Designing a minibinder for a PilZ domain protein

The starting design is a helical minibinder of 87 residues, set against a PilZ domain-containing protein from unclassified Candidatus Omnitrophota.

Target: MGIRKSDSERRRSVRIFEELPFVIDHQGYEVQAKSVNISNNGVRCLIDRDIPLMTQLDIVFSLPVVVNFSSKEKIVKAKGVIVRKEEDAASDRFFVAIYFSDIKPKDQKVLNEFIAYRLKLN

Starting design: MKKSAAELSKEYLDALENADYDKARSLIEEIAGNSELLEAMEILLRNTEGFRQFLGLEFPGYEDEILEVMIEVVAEAQKLKKEMEAQ

The predicted pose of the binder on its target:
Amino acid sequence: MGIRKSDSERRRSVRIFEELPFVIDHQGYEVQAKSVNISNNGVRCLIDRDIPLMTQLDIVFSLPVVVNFSSKEKIVKAKGVIVRKEEDAASDRFFVAIYFSDIKPKDQKVLNEFIAYRLKLN
Amino acid sequence: MKKSAAELSKEYLDALENADYDKARSLIEEIAGNSELLEAMEILLRNTEGFRQFLGLEFPGYEDEILEVMIEVVAEAQKLKKEMEAQ
């Protein structure tokens, strides 16, 4: 009866480990968040409010992009679902992993391009 | 919520592997009776490839198994919910 590991271990999504401040809206309350890592499909972040697992959220990133040798901010909006939560008892904060369940194609392109650019710099 | 969709899916599989069919059915009943949870699980499954990739980062090595079990769990919960509503 062993549980076999999937063939998809070799086809993983790419994530970047970057601290990005962003905002989560939960039932009209803004929760400030800081990413631990982010990918095309989700973000792992630290928050200071205990939001239940499987809660649906509105998310807003302000991503610094370079246009004509200057930094400009582009807004990326997504809907997400908290899929993992781990309490950090030492700091009374929570690490959460949020899957981006809905993101408009225009915003997805901005996010994907941001990640690809950051990967090239590393 | 105390458990994610992935954790519920793992518990369901563990229950079946241990022949604990009362626990497996109890998990399906819990999901069928919680429309917010079922809706969230349905949302996760709208783009199965996108969610599989996310699972590959969060549960490396187990993403296909979790996804396959979750698809089954949601289908069973949807079926039970319809039966409950037909009463």

The binder's third helix lies against target M54, V81, V83 and Y99, and its fourth runs from target Y99 toward R15, R44 and R84. Every structure here, and every gain, loss or tie, is a computed estimate rather than a measurement. Each design makes replacements in the incumbent, the best binder so far.

1. Binder K2 grazes target L53, A40 rests on target M54, and L57 contacts target S13 and R15. Does K2F/A40R/L57Y hurt binding?

Prediction: Yes, binding suffers. R40 hydrogen-bonds to the backbone of target M54, while Y57 bonds to target N37 but leaves S13. That departure may cost more than the new bonds repay, though no replacement is tested alone.

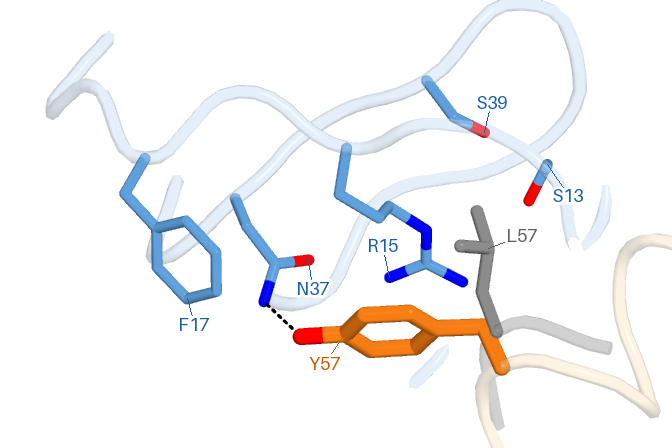
L57Y beside target S13, R15 and N37, with the old side chain gray, the new one orange and target residues blue. Dashes in these pictures mark polar contacts in a single prediction; the text follows the consensus of the predictions, so the two can differ.

2. Binder L37 rests on target M54, and F51 lies against target Y99 with a backbone hydrogen bond to it. Does L37E/F51M weaken or strengthen binding?

Prediction: It weakens it greatly, leaving no reliable placement. A charge beside methionine and the loss of an aromatic ring are both plausible causes.

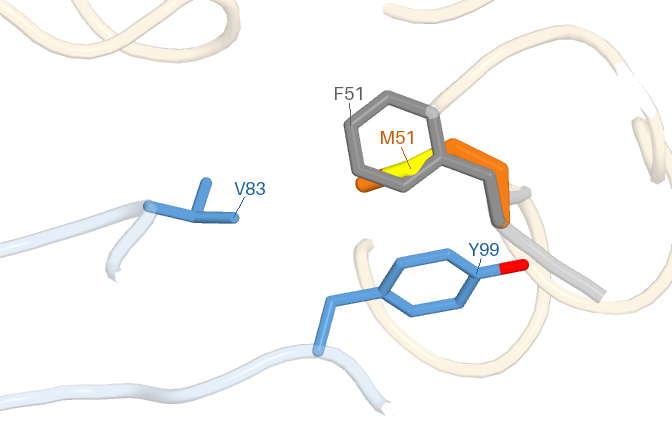
F51M beside target V83 and Y99.

3. Binder K2 and K3 brush target L53, and K3 also brushes target M54. If built, would K2I/K3F beat the incumbent?

Prediction: Probably not; they would be even, so the incumbent stays. Both new residues merely skim target L53, apparently too peripheral for their hydrophobicity to count.

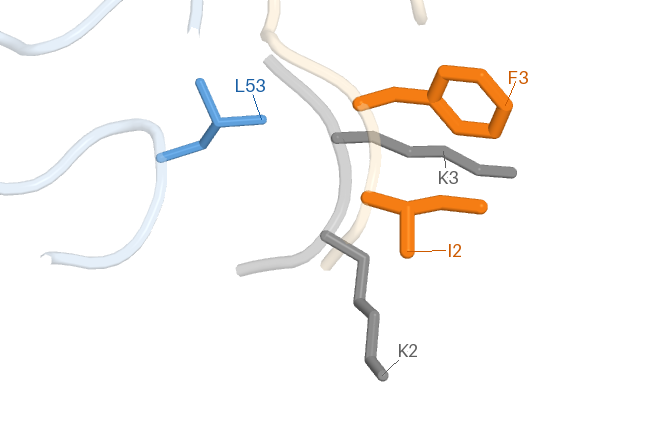
K2I/K3F beside target L53.

4. Binder M41 lightly touches target M54, as P60 does target R12. What is the expected outcome of M41R/P60A?

Prediction: Probably much diminished binding, with no dependable pose. Such faint contacts do not explain it; the replacements may disturb the binder's own fold.

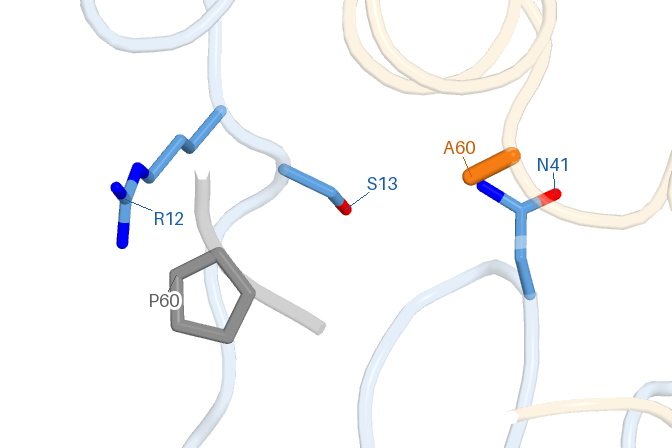
P60A, overlaid on the incumbent's pose, near target R12, S13 and N41.

5. Binder E39 grazes target Q56, and F59 leans on target R84. Would you expect E39H/F59V to destabilise the complex?

Prediction: Yes, it is likely destabilised. Neither new residue keeps a steady target contact. Valine probably cannot replace the broad face that phenylalanine offers arginine.

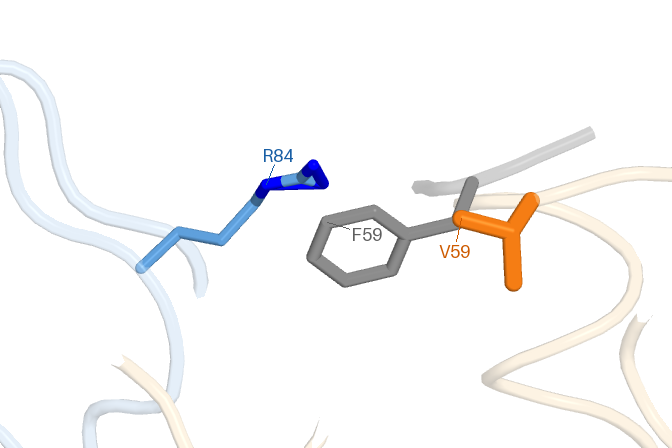
F59V beside target R84.

6. Binder F51 sits against target Y99, and G61 just reaches target R12. Is F51A/G61V harmful to binding?

Prediction: Yes, severely, and the binder finds no convincing position. Alanine removes the ring beside target Y99, and valine may strain a loop that relies on glycine's flexibility.

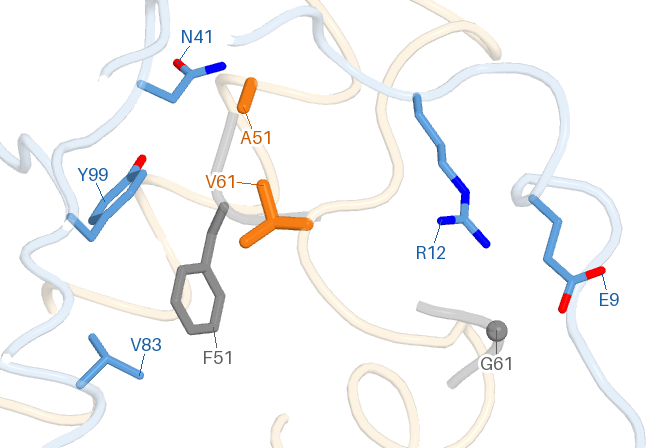
F51A/G61V, overlaid on the incumbent's pose, near target R12, V83 and Y99.

7. Binder L37 touches target M54; L44 meets target M54, V81, V83 and Y99; and F54 nestles among target N41, G42, V83 and A97 to Y99. Does L37I/L44M/F54L strengthen or weaken binding?

Prediction: It weakens it sharply, and the pose becomes uncertain. All three stay hydrophobic, suggesting that shape matters here as well as oiliness.

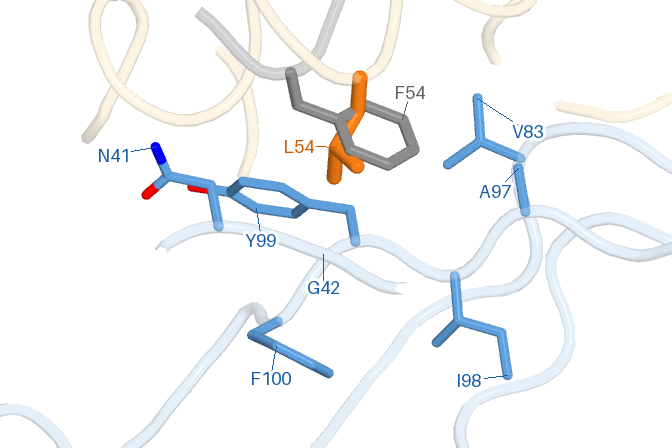
F54L, overlaid on the incumbent's pose, among target G42, V83, A97 and Y99.

8. Binder L57 lies against target S13 and R15, while I66 has no steady target contact. Would L57N/I66K outperform the incumbent?

Prediction: Most likely, yes, and it becomes the incumbent. N57 hydrogen-bonds to the backbone of target S13 and stays against R15, while binder Q53 now meets target R11 and R12. A small amide plausibly suits this polar loop, although K66, still without target contact, could help indirectly.

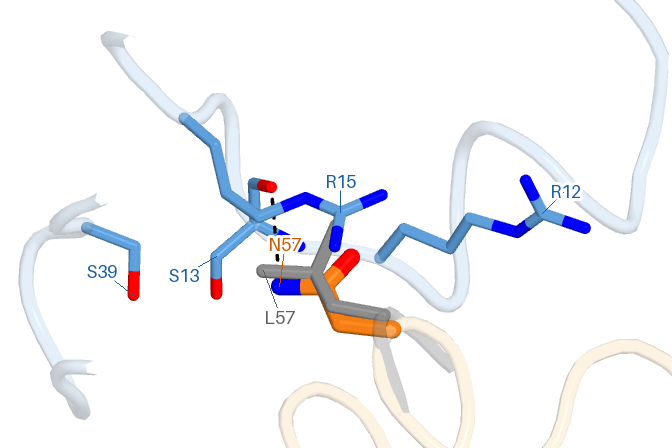
L57N beside target R12, S13 and R15.

9. Binder E39 brushes target Q56, and F54 fills the site lined by target G42, V83 and A97 to Y99. What should E39S/F54W do to binding?

Prediction: Probably diminish it greatly. S39 gains a hydrogen bond to target Q56, but W54 trades target I98 for N41, and binder G50 loses its backbone bond to target N41. The larger ring may fit poorly.

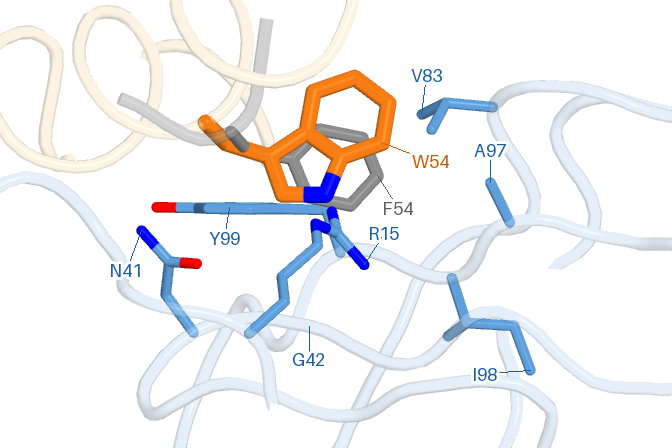
F54W among target N41, V83, I98 and Y99.

10. Binder A5 touches target M54, F51 meets target V83 and Y99, and F54 sits beside target A97. Would A5I/F51Y/F54E destabilise the complex?

Prediction: Yes, probably severely; no trustworthy pose emerges. Burying glutamate in a largely hydrophobic site is one likely cost, though the other replacements may contribute.

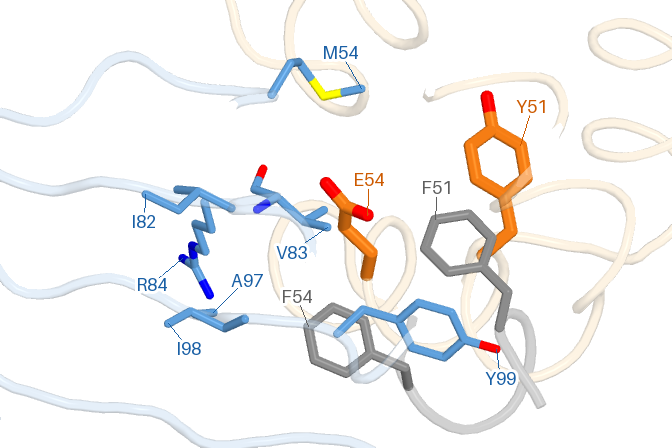
F51Y/F54E, overlaid on the incumbent's pose, near target V83, A97 and Y99.

11. Binder L44 covers target M54, V81, V83 and Y99, and Q53 lies along target R11 and R12. Does binding suffer with L44N/Q53F?

Prediction: Yes, badly, and the placement is unreliable. The pair puts a polar group on a greasy patch and a greasy ring by a charged loop; either could be responsible.

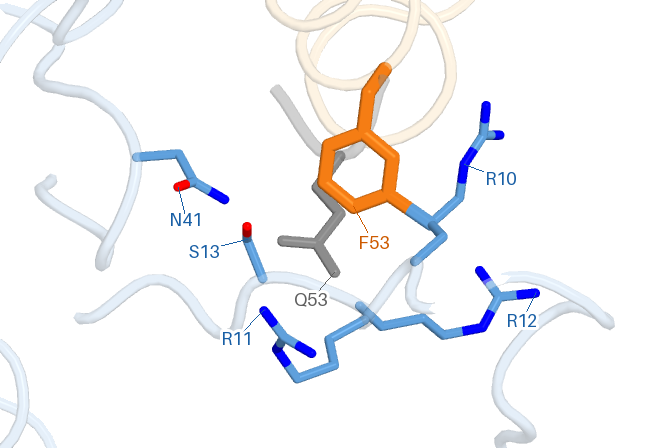
Q53F near target R11, R12 and N41.

12. Binder A5 rests on target M54, and F51 on target V83 and Y99. Is binding stronger or weaker with A5L/F51Y?

Prediction: Much weaker, with no settled pose. As in design 10, tyrosine arrives with a bulkier residue 5, so an ill-suited hydroxyl cannot be distinguished from crowding at target M54.

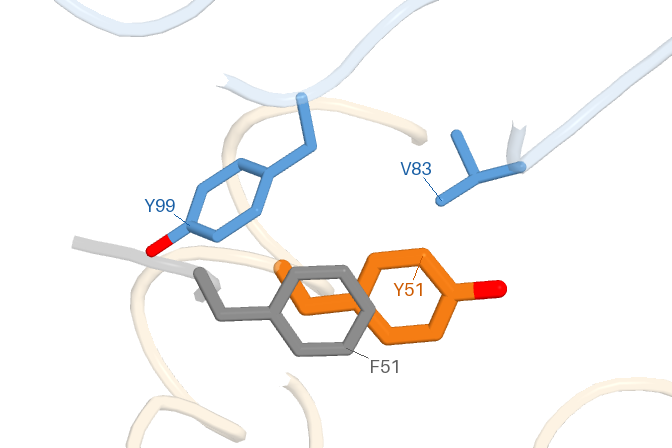
F51Y beside target V83 and Y99.

13. Binder K3 skims target L53 and M54, F51 contacts target V83 and Y99, and F59 contacts target R84. If made, would K3I/F51I/F59E beat the incumbent?

Prediction: Probably not; it would fall far short. I51 keeps both neighbours but loses the backbone bond, I3 has no steady contact, and E59 hardly reaches target R84 despite its opposite charge. The binder shifts, pulling L37 off target M54 and L44 off target Y99, which suggests the lost rings helped seat it.

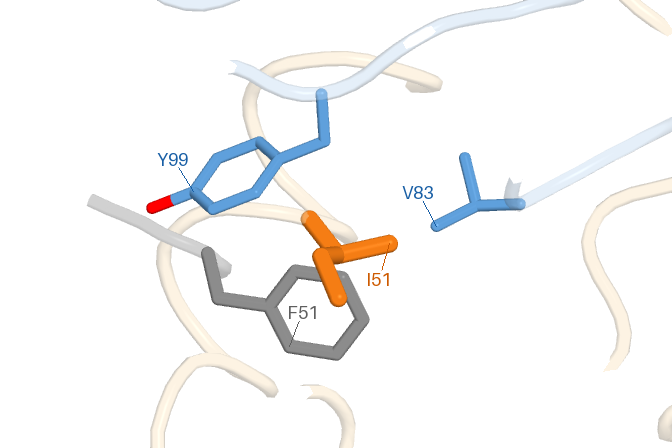
F51I beside target V83 and Y99.

14. Binder A40 touches target M54, and D64 forms a salt bridge with target R11. What outcome is expected from A40P/D64T?

Prediction: Probably a large loss of binding, without a credible pose. Proline may distort the third helix, and threonine lacks the charge for the bridge.

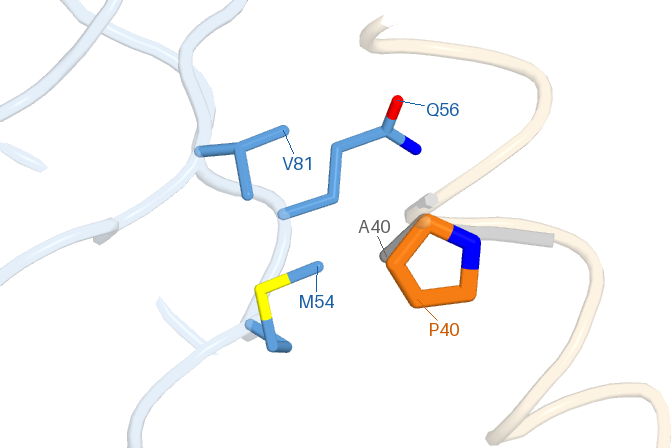
A40P near target M54, Q56 and V81.

15. Binder A40 rests on target M54, while A6 and M70 have no steady target contact. Should A6S/A40R/M70F destabilise the complex?

Prediction: No, it is likely stabilised, and this design becomes the incumbent. R40 hydrogen-bonds to the backbone of target M54 and lies against Q56. S6 grazes target P52, F70 stays off the target, and binder S9 and K10 take over from S4 and A5 at target L53 and M54. Arginine's reach may help, but it also appears in the less favourable design 1, so the credit belongs to the combination.

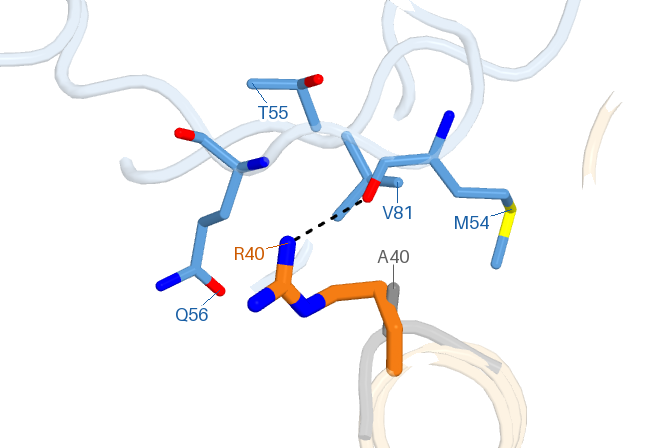
A40R beside target M54, T55 and Q56.

16. Binder F54 occupies the site around target V83 and A97 to Y99, and E63 pairs with target R11. Does F54H/E63Y hurt binding?

Prediction: Yes, heavily, leaving the pose in doubt. Histidine is probably too small and polar for the site, and tyrosine cannot keep the salt bridge.

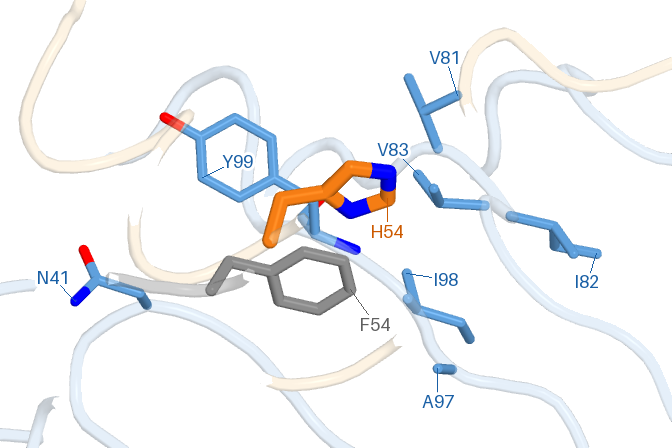
F54H, overlaid on the incumbent's pose, among target V83, A97 and Y99.

The best overall is design 15, carrying A6S/A40R/L57N/I66K/M70F. It has a confidently modelled interface and is predicted to bind far better than the start.

Final design: MKKSASELSKEYLDALENADYDKARSLIEEIAGNSELLERMEILLRNTEGFRQFLGNEFPGYEDEKLEVFIEVVAEAQKLKKEMEAQ

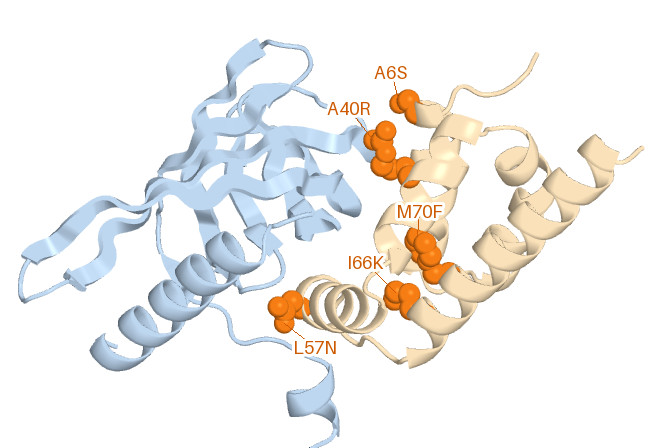
The final complex, with the target pale blue, the binder pale orange and side chains that differ from the start as orange spheres.

The predictions favour a closely fitted hydrophobic centre: binder L37 and L44 over target M54, with L44, F51 and F54 covering the surface around target V83 and Y99. Every design altering one of these fares far worse, though always with other replacements alongside. Binder F59 offers a further ring to target R84.

Around that centre they favour polar partners: binder N57 for target S13 and R15, R40 for the backbone of target M54, and acidic E17, E58 and E63 for target R84, R44 and R11 respectively. They argue against resizing the central side chains or making them polar, putting proline in the third helix, and giving up salt bridges to target R11. Extra hydrophobicity at binder positions 2 and 3 brings no predicted gain.